The starting design was a helical minibinder of 73 residues, directed against a protein-glutamine gamma-glutamyltransferase from Bacillaceae.

Target sequence: MIQVKSSIVDNQFFSHSPLSKEQTMIFQTLLKERKKYTYKNEQQLLFELKLREQILHTAIRLAKSKARFTIFRFSRCNEQFWSRNHLGGFELKKNVTPADGINDIFENSQLYAFECATAIVIIFYKAVLDTIDRQTFNQLFANLLLYDWHYDEDLGVQTKTGNDYIPGDCLYFKNPDVDPEMPQWQGENTIYLGGDLYYGHGIGIKTKDEIISALNKRRKKAAKKSAYLLEQTTRVDFKYLSRFANSEQRIALPFDPSHLFIGKIGSSTFLNL

Starting binder sequence: SREFRRLLRRMLRRAQRNPSAFGSFFQLLLEYMDEIDDPDDARQVIRFLERHADSPTARYLLAPARAQLARLR

A model of the two together, with the target as the first chain:
Amino acid sequence: MIQVKSSIVDNQFFSHSPLSKEQTMIFQTLLKERKKYTYKNEQQLLFELKLREQILHTAIRLAKSKARFTIFRFSRCNEQFWSRNHLGGFELKKNVTPADGINDIFENSQLYAFECATAIVIIFYKAVLDTIDRQTFNQLFANLLLYDWHYDEDLGVQTKTGNDYIPGDCLYFKNPDVDPEMPQWQGENTIYLGGDLYYGHGIGIKTKDEIISALNKRRKKAAKKSAYLLEQTTRVDFKYLSRFANSEQRIALPFDPSHLFIGKIGSSTFLNL
Amino acid sequence: SREFRRLLRRMLRRAQRNPSAFGSFFQLLLEYMDEIDDPDDARQVIRFLERHADSPTARYLLAPARAQLARLR
Repeated sequence: MIQVKSSIVDNQFFSHSPLSKEQTMIFQTLLKERKKYTYKNEQQLLFELKLREQILHTAIRLAKSKARFTIFRFSRCNEQFWSRNHLGGFELKKNVTPADGINDIFENSQLYAFECATAIVIIFYKAVLDTIDRQTFNQLFANLLLYDWHYDEDLGVQTKTGNDYIPGDCLYFKNPDVDPEMPQWQGENTIYLGGDLYYGHGIGIKTKDEIISALNKRRKKAAKKSAYLLEQTTRVDFKYLSRFANSEQRIALPFDPSHLFIGKIGSSTFLNL
Repeated sequence: SREFRRLLRRMLRRAQRNPSAFGSFFQLLLEYMDEIDDPDDARQVIRFLERHADSPTARYLLAPARAQLARLR
């Protein structure tokens, strides 16, 4: 169920502003959900549809790429853009913009190998890069580190209990009887593509049952518990990120200098752990 | 190292809140247990592993974690 300002939205809400095929699927999924998704205005809703669409496109592009799955010890990056630290993380080189670093992962994907959480974070960065202004992206996400669930605070990644799965969500398959010597198969972080399709880095684009089958092949001897889809969602902060959109709102509303100031304070405070 | 301590503490905090972070955290411990250089960090890792001992991987990592703590005392 969707609420924009104070009104409940129906399937005719975008009848005068055609959506893409993927945006339509995302919109219909939000409409059918029992949970109420509340938006300040149409532009905020449209931004979520657009960013979720870019998450889907990016996941599919990564799936078709030559980027490989590996554990931290054997990670690889293009040393022209990234420095690999001793823990297997990728630190952006000082002469490289965040946008160029992220784009290189998709342009020269054969030079990269990383684990599944890093793959999800890369997808989120690339989707945001393709949704907002490039200069704004570079200001928000200075000094990138790609390692596991390490991310810039301006992504606003949040995980919640629930089964309101929307395309572009990161969903987790849990493997409770995993082989303890292969902890990379403890579970699979996936991008939900809609319908019965999920992207998992290392597994590919698969159905729910295919992902469960793949994880079940990585169980301990005499395993009794099957892998399963956890009732949990991980999302970027679509509402926060919408503040940096190049939207139709610029045409209809006066420029807000406070919005520009927000775009200039994209420093990473998560580095103060 | 300083960088490792920051990473370990962040990944532990995420694993405490979110089961989707368990695999990455357990992988970090499997690969880098011997880089834990603060006894308080080692104790927090052990406590986390004990809390999640229903996981085969958490049980497998307990002995190495306790050995690492012993080396730091």

The binder lay across a surface of loops and strands. Its first helix rested on target Leu87, Phe72 and the stretch from Tyr147 to Tyr151. Its second ran from target Tyr172 to Phe72 and Arg73, and its fourth covered the loop around target Pro180. All structures were computed, and the effect of each change was inferred from prediction rather than measured. Each variant was compared with the baseline, the best design up to that point.

Introduced into the starting design, L7K and S24M produced no net change in predicted binding. Binder Lys7 lay against target Leu87 and Tyr147, as the leucine had. Met24 exchanged the serine's hydrogen bond to target Asp148 for nonpolar contact with that residue, Phe72 and Glu115, possibly an even trade. Neither change was kept.

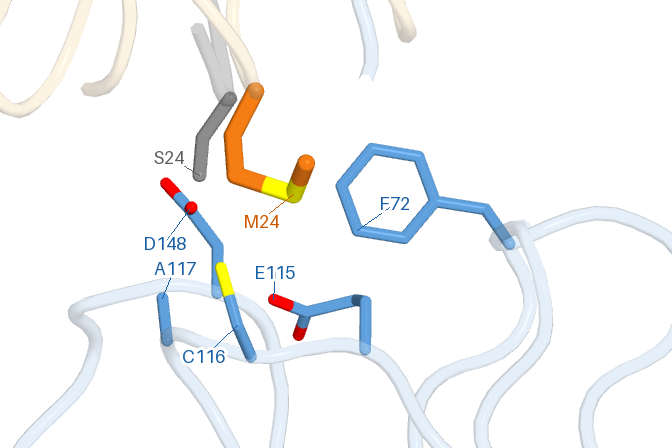
S24M near target Phe72, Glu115 and Asp148, with the old side chain gray, the new one orange and target residues blue. The close-ups each come from a single predicted structure, whose polar contacts are dashed; some don't hold up in repeat predictions, and the text doesn't count them.

With L7E and S20N, the binder was predicted to hold the target far more firmly, and this variant became the baseline. Glu7 kept the leucine's partners. Ser20 had touched target Tyr172 and hydrogen-bonded to Gln232, whereas Asn20 lay against Trp149 and Tyr172 and bonded to Thr234 and, through backbone hydrogen bonds, to Trp149 and Asn189. An amide can both donate and accept such bonds, making this network a plausible source of the gain, although Glu7 may have contributed.

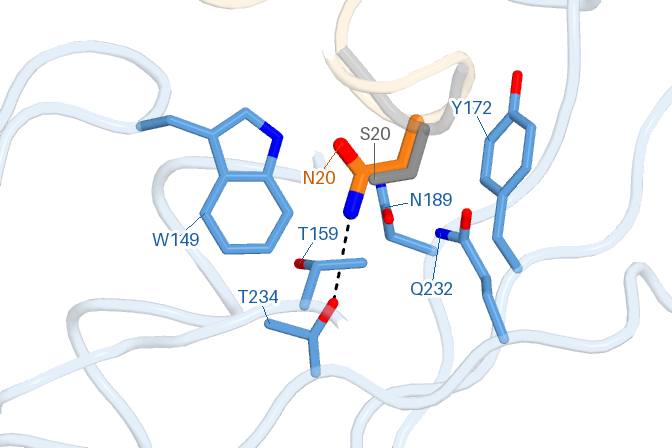
S20N among target Trp149, Tyr172, Asn189, Gln232 and Thr234.

Under R14V and P19F, the computed affinity moved downward, and the pair was discarded. Binder Arg14 had lain along target Trp149 and bonded to its backbone, but the short valine scarcely reached it. Phe19 added contact with target Tyr172 and Lys174 to the proline's contact with Leu230, though it may have cost rigidity at the start of the second helix.

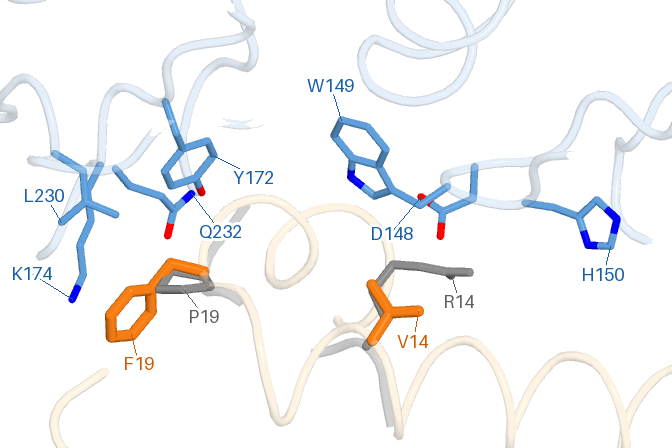
P19F and R14V beside target Trp149, Tyr172, Lys174 and Leu230.

According to the prediction, E3M and S55E made the binder better at holding the target, and both were carried forward. Binder Glu3 had bonded to target Asn85 but sat near the like charge of Glu91. Methionine removed that repulsion and settled against Asn85 and Leu87. In a binder loop, Ser55 had only grazed the target, whereas Glu55 formed a salt bridge with Lys174 and a hydrogen bond to Gln186. Either improvement in charge matching could have helped.

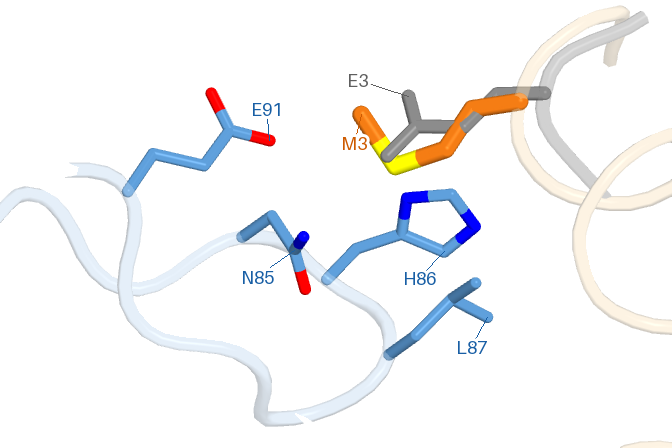
E3M beside target Asn85, His86, Leu87 and Glu91.

Introduced into this baseline, N18I and Q27R produced a predicted loss in binding and were rejected. Isoleucine still touched target Thr159 but could not reproduce the hydrogen bonds of binder Asn18 to Thr159 and Gln232. Arg27 kept the glutamine's place against target Ile71, Phe72 and Pro183 and bonded to Gln184, but brought charge into largely nonpolar surroundings. Binder Asn20 also lost part of its network.

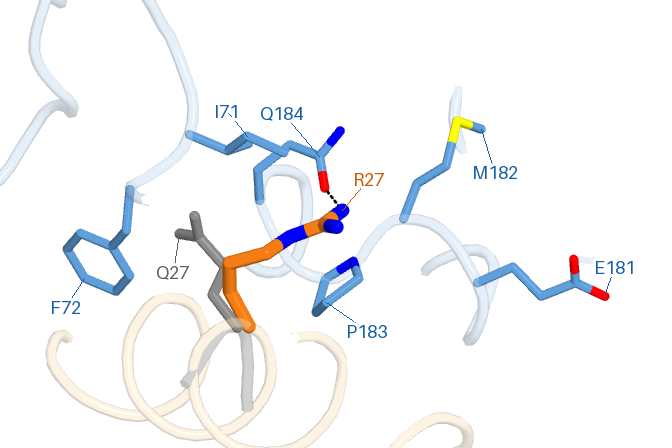
Q27R among target Ile71, Phe72, Pro183 and Gln184.

With M3G and A21V, the modelled binder held the target far less firmly, so the baseline stood. Glycine gave up nearly all of the methionine's contact with target Asn85 and Leu87. Val21, like the alanine, only brushed target Trp149, yet the neighboring binder residues 19 and 20 lost backbone hydrogen bonds. Both new residues favor helices less than those they replaced, which may have compounded the loss.

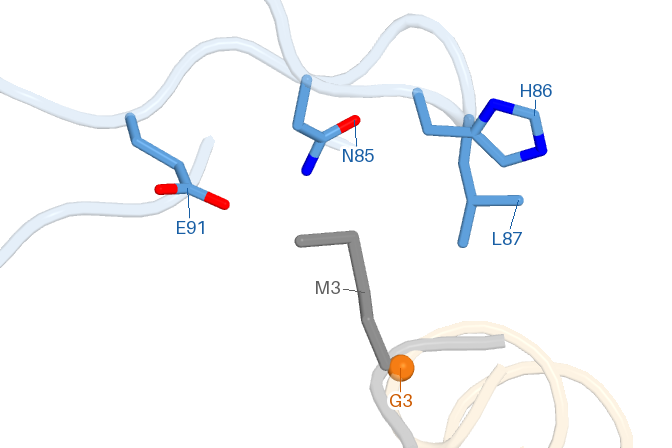
M3G beside target Asn85 and Leu87.

Under P19M and T57Y, the expected affinity fell sharply, and neither was retained. Met19 reached target Lys174 and Leu230 but lacked the backbone hydrogen bond to Tyr172 seen with proline. Tyr57 lay against target Pro180 and Pro183 without the threonine's bond to the Pro180 backbone. Contacts along the binder's second helix also disappeared, suggesting that the bulkier residues disturbed its seating.

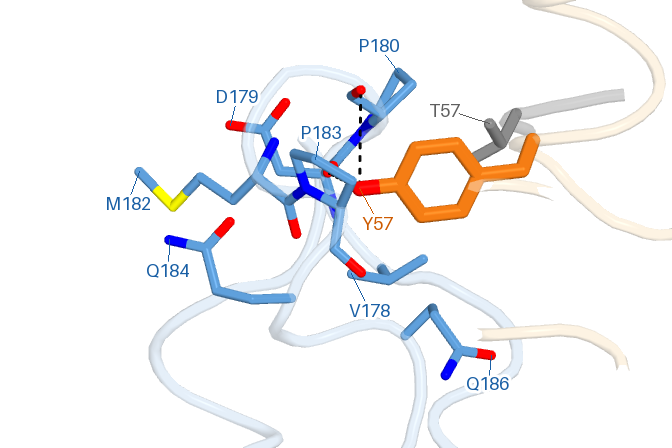
T57Y against the target loop carrying Pro180 and Pro183.

According to the prediction, R14H and N18L left the binder no better or worse at holding the target, and they were not adopted. His14 kept the arginine's contact with target Trp149 but not Tyr151. Leu18 touched target Thr159 without the asparagine's hydrogen bonds. Those bonds therefore appeared dispensable, and their loss alone was unlikely to explain the earlier result with Ile18.

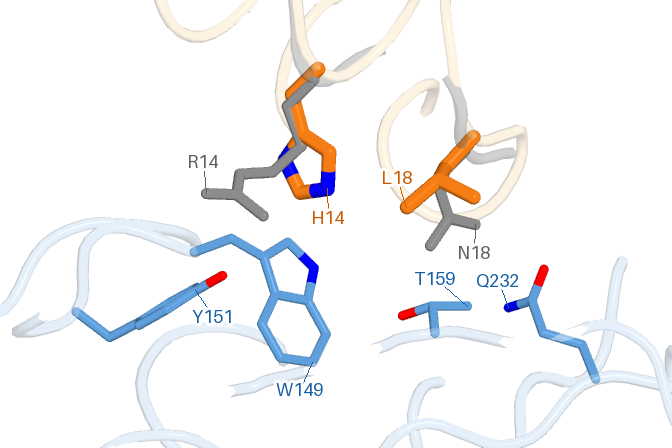
N18L and R14H near target Trp149, Tyr151, Thr159 and Gln232.

Introducing A21P and E31F produced a large loss in predicted binding, and the variant was dropped. No reliable placement of the binder emerged, so its contacts could not be interpreted. Phenylalanine could not sustain the salt bridge from binder Glu31 to target Arg73, and a proline replacing the peripheral Ala21 may have distorted the second helix.

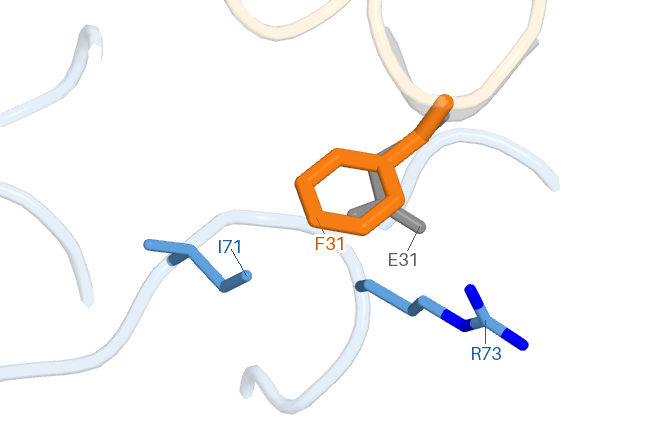
E31F with target Ile71 and Arg73.

With M3F and F26L, the binder was computed to hold the target about as firmly, leaving the baseline in place. Phe3 kept the methionine's partners and extended to target Leu145. Leu26 withdrew from target Pro183 and Gln186, which the larger ring had covered. A gain at one site may have offset a loss at the other.

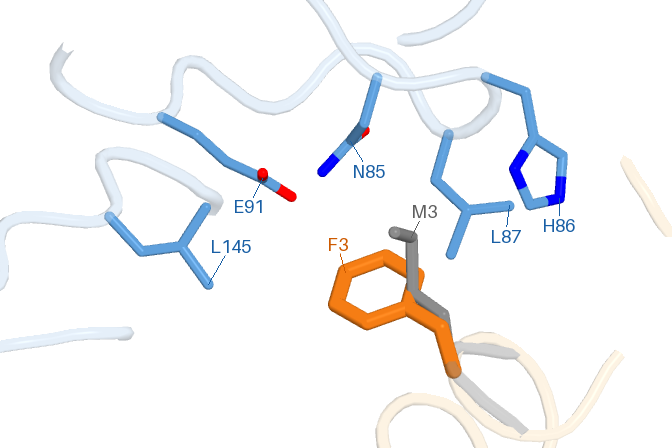
M3F near target Asn85, Leu87 and Leu145.

Under R10L and L30R, the predicted affinity was essentially unmoved, and the pair was set aside. Leu10 lost the arginine's contact with target His150, while Arg30 lay against target Pro183 as the leucine had, presumably through its aliphatic stem. Both binder positions appeared tolerant.

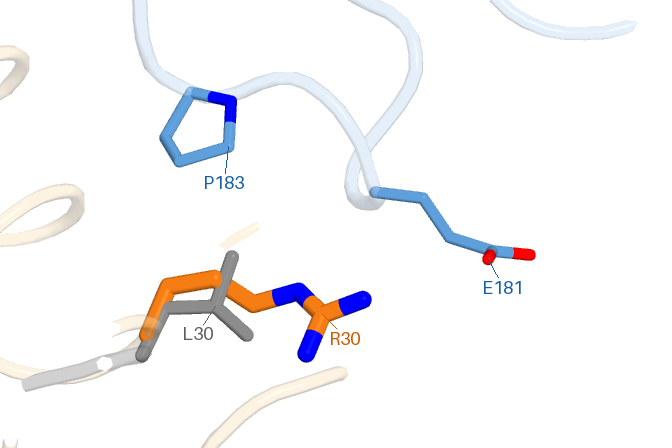
L30R beside target Glu181 and Pro183.

The prediction for N18Q and F26H was a binder worse at holding the target, and both were rejected. Gln18 kept the asparagine's hydrogen bond to target Thr159 but not to Gln232. His26 still touched target Pro183 and now bonded to Gln186, while binder Glu31 lost its salt bridge. Since leucine had been tolerated at both positions, added polarity at 26 was a possible cause.

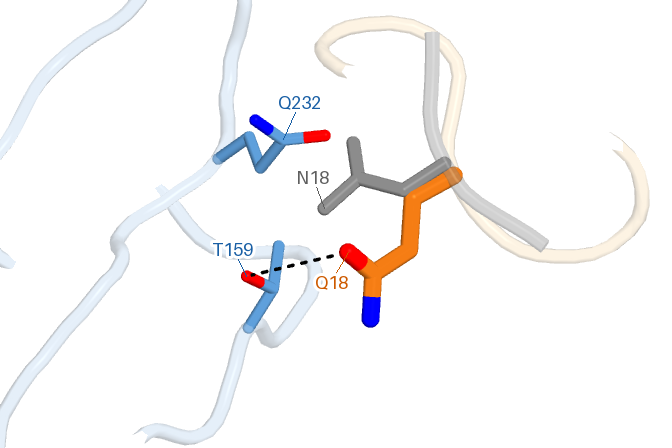
N18Q beside target Thr159 and Gln232.

Introduced alone, F22Q produced a predicted gain in binding and gave a new baseline. Binder Phe22 had rested on target Gln186, whereas glutamine only skimmed Lys174. Elsewhere, binder Gln27 and Glu31 gained hydrogen bonds to the target backbone, and Asn18 lost its own bonds. Removing the ring may have let the second helix settle differently, but similar shifts had occurred without benefit, so the contacts did not fully explain the gain.

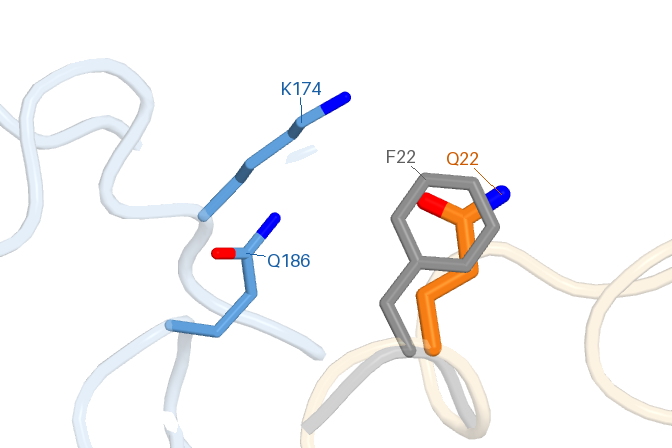
F22Q near target Lys174 and Gln186.

With E55R, the binder was expected to hold the target less firmly, so the glutamate stayed. Arginine lost the salt bridge to target Lys174 and the hydrogen bond to Gln186, and placed a positive charge beside the lysine. As the sole change, it gave good evidence that this site preferred an acid to a base.

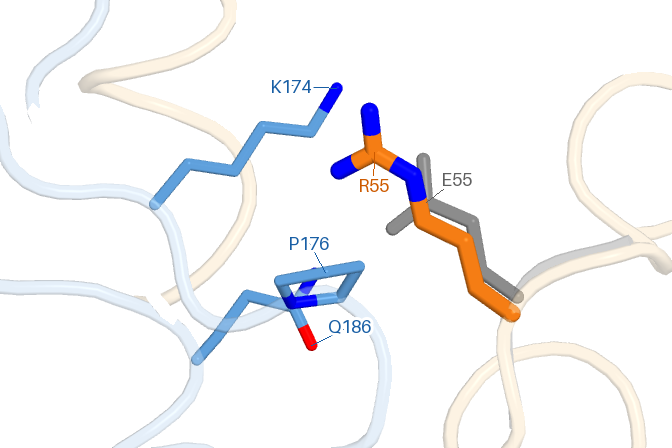
E55R near target Lys174, Pro176 and Gln186.

Under N20R and Y32M, the modelled affinity declined, and neither was kept. Arg20 preserved the asparagine's contacts and added a hydrogen bond to target Thr159, although confining a long, charged side chain may have been costly. Met32 still touched target Leu87 but lost the tyrosine's contact with Arg73 and its bond to the His86 backbone, the more visible deficit.

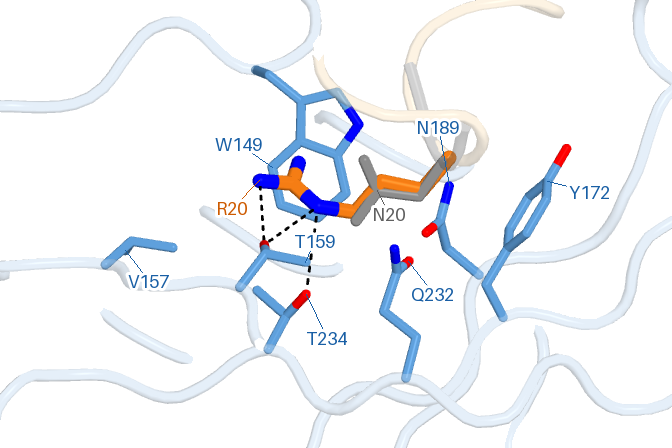
N20R among target Trp149, Thr159, Tyr172, Asn189 and Thr234.

According to the prediction, E7R and E35Q made the binder worse at holding the target, and they were discarded. Arg7 met target Leu87 and Tyr147 as glutamate had, and position 35 remained at the fringe near target His86. Binder Gln27 and Tyr32 lost hydrogen bonds to the target backbone. Both changes made the binder more positive, but the local contacts offered no clear explanation.

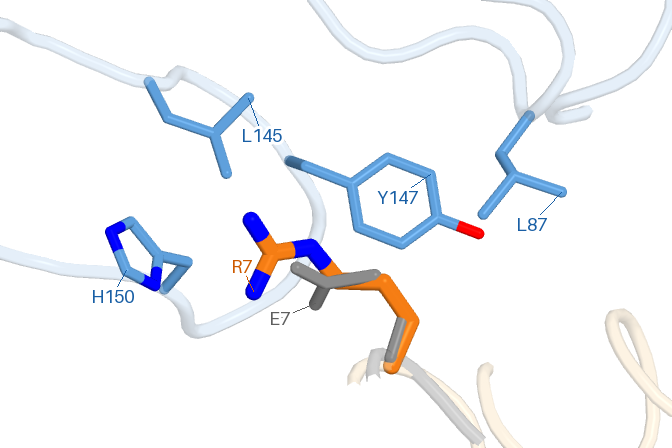
E7R beside target Leu87 and Tyr147.

The best design overall was the F22Q variant, which also carried E3M, L7E, S20N and S55E. It was predicted to bind far better than the starting design, with a confidently modelled interface.

Final binder sequence: SRMFRRELRRMLRRAQRNPNAQGSFFQLLLEYMDEIDDPDDARQVIRFLERHADEPTARYLLAPARAQLARLR

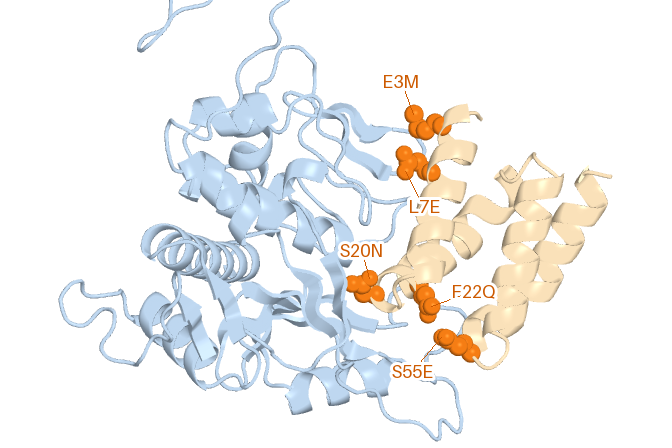
The final complex, with the target pale blue, the binder pale orange and side chains differing from the start shown as orange spheres.

Overall, the predictions favored a binder that covered target Leu87 with a sizable nonpolar residue at position 3, supported by Phe4 and Tyr32, and met target Trp149, Tyr172 and Thr234 with a compact amide at 20. They favored an acid at 55 facing target Lys174, and glutamine over phenylalanine at 22. Binder Glu7, Met11, Arg14, Pro19, Phe26, Gln27, Glu31 and Thr57 completed much of the interface, supplying nonpolar contact and polar groups for the target's exposed backbone, while positions 10, 18 and 30 seemed more permissive. The clearest thing to avoid was a positive charge at 55. Glycine at 3, valine or proline at 21, larger residues at 19 or 57 and an aromatic residue at 31 were also disfavored, although each was tested only alongside another change.